Minibinder design against a PIN domain-containing protein

The target is a PIN domain-containing protein from Alphaproteobacteria.

Target sequence: MRHLLLDTHAWAWSMTADIRLSATAIAAIEQAETVSISAISLFEIGQKVRFGKWPEMAPFLDQLIPLAKEQGGRLLEVSLETSLLAATLAWDHRDPFDRIIAATAITRGLQLISTDSGFAALAVMQKWPGLVW

Starting binder sequence: SKTREEMKEEMIEMYEEMKEEGLLPTLMKAPKMRELIRIAKENGLKGVDPDDEEGFDIEKFIDFLGEDDELFEEFYEFMRRAARLELFWKRRQ

Modelled complex:
Amino acid sequence: MRHLLLDTHAWAWSMTADIRLSATAIAAIEQAETVSISAISLFEIGQKVRFGKWPEMAPFLDQLIPLAKEQGGRLLEVSLETSLLAATLAWDHRDPFDRIIAATAITRGLQLISTDSGFAALAVMQKWPGLVW
Amino acid sequence: SKTREEMKEEMIEMYEEMKEEGLLPTLMKAPKMRELIRIAKENGLKGVDPDDEEGFDIEKFIDFLGEDDELFEEFYEFMRRAARLELFWKRRQ
Repeated sequence: MRHLLLDTHAWAWSMTADIRLSATAIAAIEQAETVSISAISLFEIGQKVRFGKWPEMAPFLDQLIPLAKEQGGRLLEVSLETSLLAATLAWDHRDPFDRIIAATAITRGLQLISTDSGFAALAVMQKWPGLVW
Repeated sequence: SKTREEMKEEMIEMYEEMKEEGLLPTLMKAPKMRELIRIAKENGLKGVDPDDEEGFDIEKFIDFLGEDDELFEEFYEFMRRAARLELFWKRRQ
């Protein structure tokens, strides 16, 4: 049984039925026992919309929390352990949002749904739950 | 091997099911839907106001898109993804 974490783009694309969400990701979501979303993804979407970098998500801003709850998703807070792991993870990847997502996957034991191949480097870690795309 | 008429019927069924589940507001916000509605409005199509669920004429919208094979295929594939994702998320509750 799969327990999944969606990265920010995978979640956004699932909300908008975007063609960029892979058939493998859709099948994994359909078959999963749990699907989780990090609170940091709400921040990332909101910030990118505010900066003009993701205008197509602007209509969703006031609906992010209700949509996550209505979709049966687990909306996860960022724990103290996850925050520190994100900062110290031995991974040459600078995006703080991605580092928090990776740390969440590790601390919560969740397989990550992401198209970003940069997460593949984490496969060397014994505790890395896996990347699906 | 599906005909255009079969695809249209399938899309209407998907649309009506999403309407029954209260999912049309989310559907109308999707970038692909907004793009296609914009195109339809620029071509003078009436009855495609995304904020008026009762007045939105899905059959007329599909017929308009069907005048362009690429738009029709884009909408069909979009509707299939939307139905799979939105109805699936609802079933998990």

All structures and binding effects here are model predictions, and experiments might show something different.

Round 1. Pro31Lys + Phe78Met + Arg81Lys was predicted to bind far more weakly than the starting binder, which therefore remained the template, the best design so far. Binder Pro31, in helix 3, had rested against target Thr16 and Glu56. In helix 5, Phe78 had touched target Ala17, while Arg81 hydrogen-bonded to the Ala17 backbone and lay along that loop through Ile19. The variant could not be placed reliably on the target. Lysine keeps arginine's charge but lacks its flat guanidinium group, so the hold on the loop may have suffered, although any of the mutations could have been responsible.

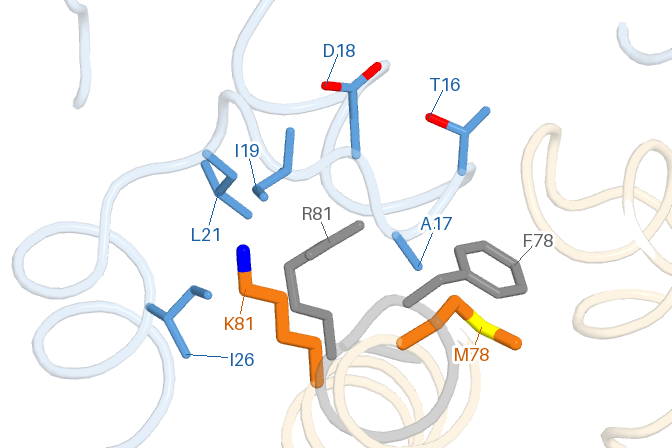
Binder Arg81Lys and Phe78Met near target Thr16 to Ile19, with old side chains in gray, new ones in orange and target residues in blue. Throughout, dashed lines are the polar contacts of just the one model drawn; the discussion ignores those that don't recur across predictions.

Round 2. With Ala30Asp + Phe78Gln + Leu85Val, predicted affinity fell sharply, and the template was kept. Binder Ala30, in the loop before helix 3, had touched target Thr16, and Leu85 in helix 5 had nestled among target Ser14, Ala17, Leu21 and Ile26. No dependable binding mode emerged. Valine may be too short for that mostly nonpolar patch, while aspartate and glutamine brought polar groups to nonpolar contacts. These effects could not be separated.

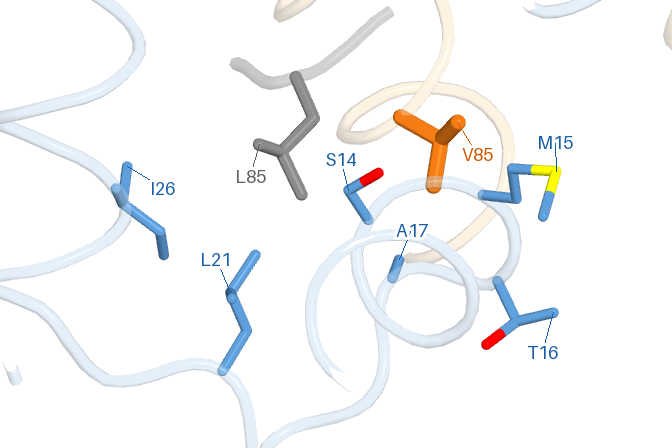
Binder Leu85Val beside target Ser14, Ala17, Leu21 and Ile26.

Round 3. Asp51Glu + Phe88Met improved predicted binding and became the template. Binder position 51, in a loop, had no persistent contact with the target in either form. In helix 5, Phe88 had leaned on target Ile29, and Met88 reached both Ile29 and Glu30. A flexible, unbranched side chain may follow this target helix better than a rigid ring. That makes Met88 the likelier contributor, though it was not tested alone.

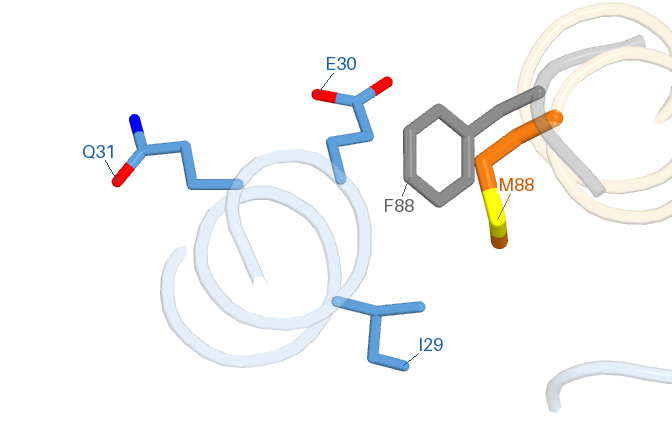
Binder Phe88Met next to target Ile29, Glu30 and Gln31.

Round 4. Phe78Tyr + Arg92His was predicted to impair binding and was dropped. Tyr78 touched target Ala17 just as phenylalanine had. Near the end of binder helix 5, Arg92 had hydrogen-bonded to the backbones of target Ile29 and Ala32. His92 kept the bond to Ile29 but only rested against Ala32, along with target Val35 and Gly72, and binder Arg91 gained a bond to the target Glu30 backbone. Arginine's reach and multiple donors may suit these backbone carbonyls better, but a cost from the tyrosine hydroxyl could not be excluded.

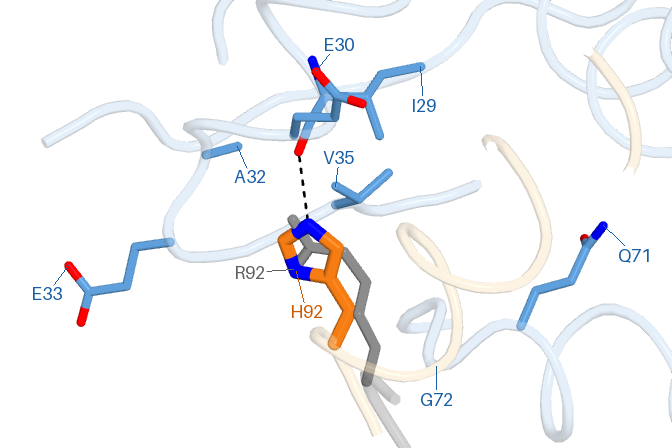
Binder Arg92His among target Ile29, Ala32, Val35 and Gly72.

Round 5. Predicted binding was reduced by Arg81Asn + Glu86Lys, so the template stood. The shorter Asn81 touched target Ala17 but lost arginine's backbone hydrogen bond and its contacts with Asp18 and Ile19. Binder Glu86, also in helix 5, had grazed target Ser14 and Met15, whereas Lys86 made no lasting contact. Elsewhere, binder Lys29 lost target Pro59, Leu85 lost Ala17, and Met88 exchanged Glu30 for Gln71. A new bond from binder Trp89 to the target Ser14 backbone apparently did not make up for the looser hold on the loop.

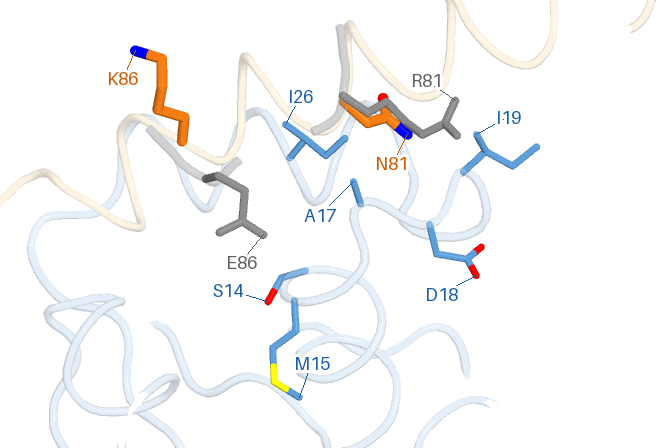
Binder Arg81Asn and Glu86Lys near target Ser14, Met15 and Ala17 to Ile19.

Round 6. Lys29Phe + Ala30Phe + Arg81Asp was predicted to bind much more weakly and was discarded. Binder Lys29, in helix 2, had lain against target Pro59 and Phe60, with Ala30 next to target Thr16. The variant had no well-defined position on the target. Adjacent aromatic rings may have crowded this edge of the site. Asp81 also could not donate arginine's hydrogen bond, and it would have put a negative charge near target Asp18.

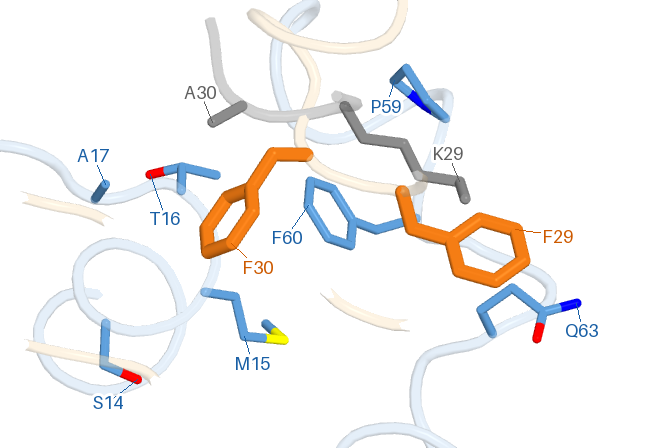
Binder Ala30Phe and Lys29Phe near target Thr16, Pro59 and Phe60.

Round 7. Phe78Leu + Arg81Asp + Ala82Gly caused a large fall in predicted affinity, leaving the template in place. These positions in binder helix 5 had all faced target Ala17, with Ala82 only brushing it. The modelled complex was too uncertain to show new contacts. Besides reversing the charge at 81, the mutations trimmed nonpolar surface and introduced glycine, which tends to destabilize helices. Any of these could have undermined binding to the loop.

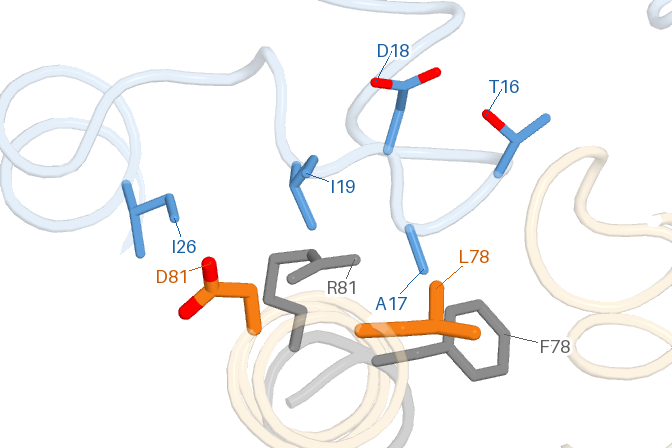
Binder Arg81Asp and Phe78Leu beside target Ala17, Asp18 and Ile19.

Round 8. Met79Ile + Glu86Tyr + Lys90Pro was predicted to bind more tightly and was carried forward as the template. All lie in binder helix 5, but positions 79 and 90 had no regular target contact before or after. Where Glu86 had only skimmed the surface, Tyr86 packed against target Met15 and Ala17 and hydrogen-bonded to the Met15 backbone. Binder Trp89 also traded target Val35 for Leu67. Tyrosine's combination of a nonpolar ring and a hydroxyl plausibly explains the gain, although proline could have contributed by reshaping the end of the helix.

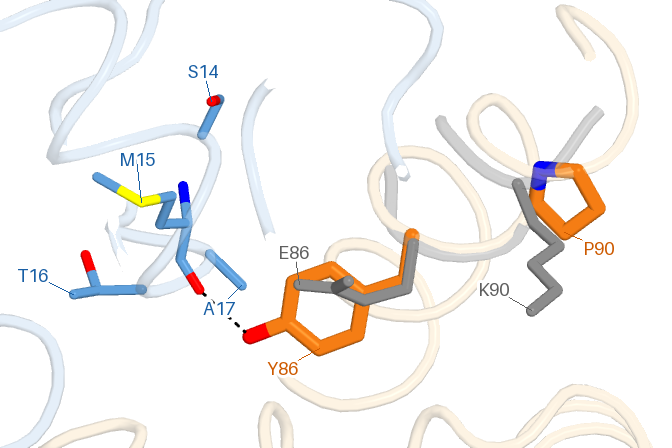
Binder Glu86Tyr and Lys90Pro with target Ser14 to Ala17.

Round 9. Arg81Gly + Arg92Lys greatly reduced predicted binding and was not retained. Binder Arg81 had bonded to the target Ala17 backbone and spanned Ala17, Asp18, Ile19 and Ile26, but glycine hardly reached even Ala17. Lys92 only grazed target Ala32, losing the backbone bonds to Ile29 and Ala32. Binder Trp89 left target Leu67 for Leu6, Ile29 and Val35. Helix 5 had thus lost polar anchors on both sides of its nonpolar contacts, and a positive charge alone did not preserve the one at 92.

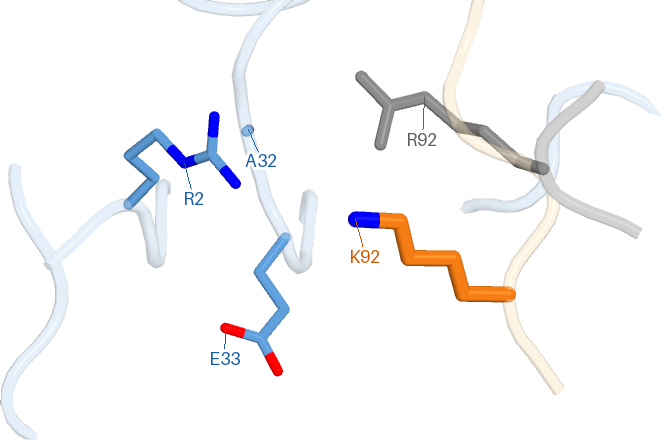
Binder Arg92Lys near target Arg2, Ala32 and Glu33, with the old binder laid onto the new pose.

Round 10. Predicted affinity rose with Pro31Asn alone, and this variant became the template. Binder Pro31 had touched target Thr16 and Glu56, while Asn31 kept only Glu56. Binder Trp89 also lost its contact with target Leu67. The contacts therefore do not explain the improvement. Asparagine might suit the start of helix 3 or the polar surroundings of Glu56, but no new hydrogen bond to the target was seen.

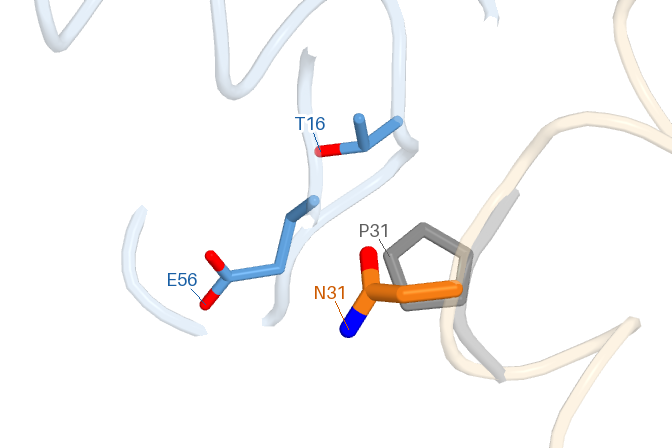
Binder Pro31Asn beside target Thr16 and Glu56.

Round 11. Ala30Ser was predicted to bind more weakly, so alanine stayed. Both residues touched target Thr16 from the binder loop, leaving no contact change to account for the result. The hydroxyl may have been partly buried without a partner. A preference for a small, nonpolar residue here would also fit the earlier variants carrying aspartate and phenylalanine.

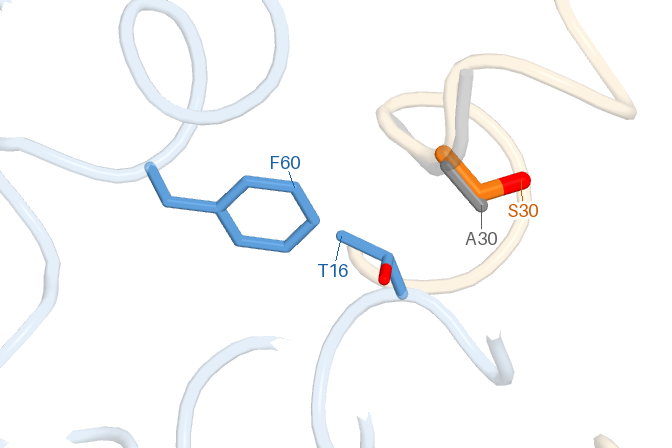
Binder Ala30Ser near target Thr16 and Phe60.

Round 12. Arg34Glu + Tyr86Met + Met88Leu was predicted to impair binding severely and was set aside. Binder Arg34, in helix 3, had just reached target Pro59, and glutamate made no stable contact. Met86 touched target Thr16 but gave up tyrosine's hydrogen bond and its packing on Met15 and Ala17. The shorter, branched Leu88 lost target Ile29 and Glu30. Binder Leu85 also came away from Ala17, and Gln93 lost its bond to the target Glu70 backbone. Nonpolar character alone seemed insufficient at 86 and 88, though the charge reversal at 34 may also have mattered.

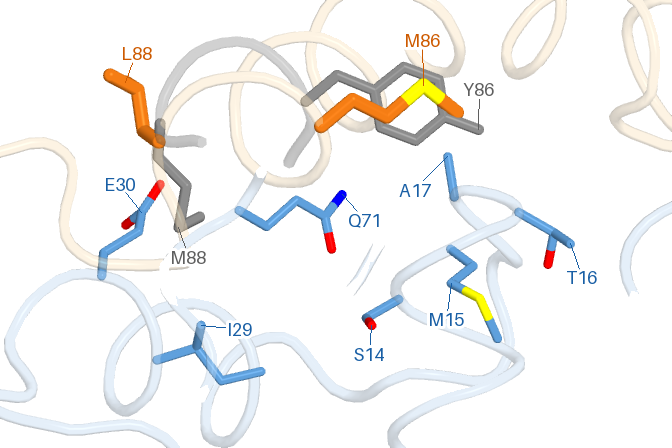
Binder Tyr86Met and Met88Leu with target Met15 to Ala17, Ile29 and Glu30.

Round 13. Under Thr26Trp + Arg84Asn + Pro90Asn, predicted affinity fell steeply, and the template did not change. In binder helix 2, Trp26 packed against target Met15, Phe60 and Leu67, which threonine had only approached. In helix 5, Arg84 had lain across target Ile26 and Glu30 and formed a salt bridge with Glu30, whereas Asn84 scarcely reached Ile26. Position 90 stayed clear of the target. Binder Tyr86 lost Ala17, while Trp89 gained target Leu6 and Val35 and Arg92 bonded to the Glu33 backbone. The missing salt bridge may have outweighed the added packing, or the bulky tryptophan may itself have disturbed the fit.

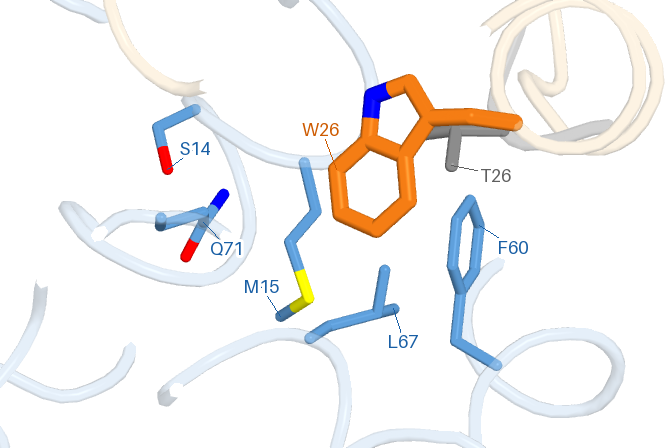
Binder Thr26Trp among target Met15, Phe60 and Leu67.

Round 14. Lys29Ile + Ala82Tyr + Trp89Asn was predicted to bind far more weakly and was not adopted. Binder Lys29 had covered target Pro59 and Phe60, Ala82 had sat at the edge of Ala17, and Trp89 had rested on Gln71. No convincing complex was obtained. Isoleucine lacks lysine's reach, tyrosine may not fit so close to the target loop, and asparagine removes a broad aromatic surface. Their individual costs remained unknown.

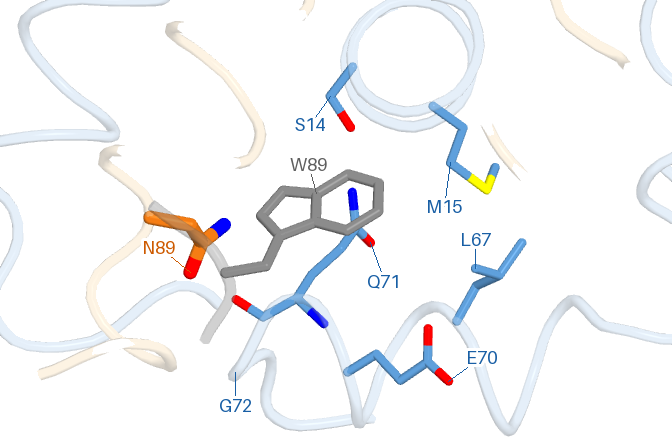
Binder Trp89Asn near target Leu67, Glu70 and Gln71, with the variant laid onto the earlier design's pose.

Round 15. Predicted binding was strongly reduced by Glu53Pro + Tyr86Phe, and the template was retained. Binder loop position 53 had no sustained target contact either way. Phe86 still touched target Met15 but lost the backbone hydrogen bond and the Ala17 contact. The binder shifted on the target, with Arg84 losing its packing on Glu30, and Met88 and Arg92 losing their contacts with Ile29. Binder Trp89 gained target Leu6, Ile29 and Val35. This suggests that the tyrosine hydroxyl helps position helix 5, although the proline could have altered the binder's own fold.

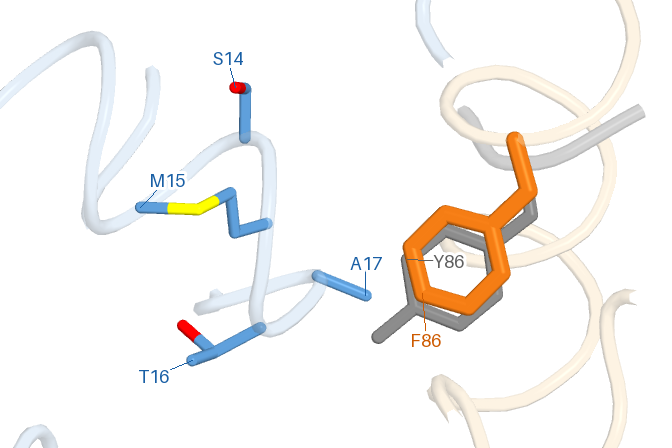
Binder Tyr86Phe beside target Ser14 to Ala17.

Round 16. Lys29Phe by itself produced a large drop in predicted affinity and was rejected. Binder Lys29 had packed against target Pro59 and Phe60, and with phenylalanine the binder found no reliable placement. Those nonpolar neighbours might seem to invite a ring, but the site may need a slender, flexible chain with a charged tip. That inference also fits the isoleucine variant, and it suggests that Phe29 could have been enough to account for round 6.

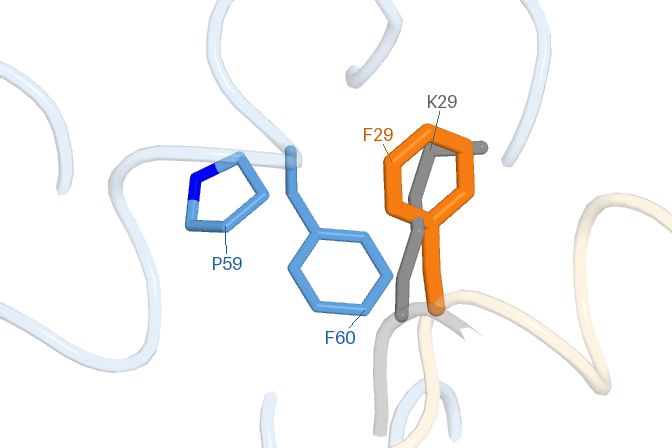
Binder Lys29Phe next to target Pro59 and Phe60.

The best design overall was the template from round 10, carrying Pro31Asn + Asp51Glu + Met79Ile + Glu86Tyr + Phe88Met + Lys90Pro. It was predicted to bind much more tightly than the starting binder, and its interface was modelled with confidence.

Final binder sequence: SKTREEMKEEMIEMYEEMKEEGLLPTLMKANKMRELIRIAKENGLKGVDPEDEEGFDIEKFIDFLGEDDELFEEFYEFIRRAARLYLMWPRRQ

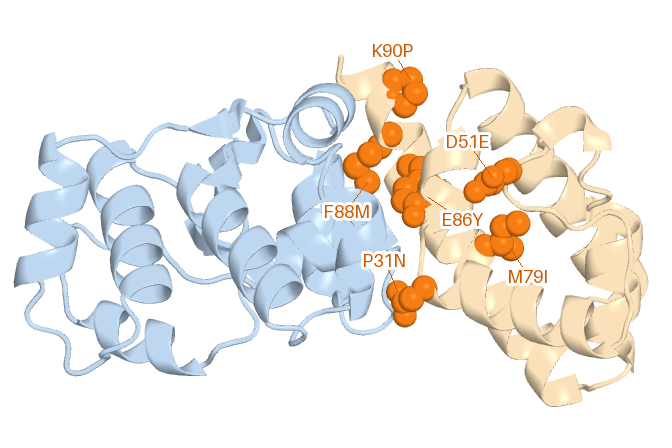
The final complex, with the target in pale blue, the binder in pale orange and side chains that differ from the start as orange spheres.

The predictions favor a binder whose helix 5 lays nonpolar side chains on the target and secures them with polar anchors. Binder Phe78 covers target Ala17, Leu85 fills the Ala17, Leu21 and Ile26 patch, a flexible Met88 reaches Ile29 and Glu30, and Trp89 rests on Gln71. The anchors are Arg81 to the target Ala17 backbone, Tyr86 to the Met15 backbone, Arg92 to the Ile29 and Ala32 backbones, and Arg84 in a salt bridge with Glu30, with Gln93 adding a bond to the Glu70 backbone. These helix 5 preferences rest on combined mutations, so their individual weights are uncertain.

Single mutations give firmer support at the other edge of the site, where the predictions favor binder Lys29 against target Pro59 and Phe60, a small nonpolar Ala30 against Thr16, and Asn31 over proline beside Glu56. They argue against a ring at 29 or a hydroxyl at 30 and, less directly, against replacing the anchoring arginines, removing the hydroxyl at 86 or shortening the side chains at 85 and 88. Extra nonpolar contacts, such as those of binder Trp26 or of Trp89 with target Leu6, did not rescue predicted binding when an anchor was lost.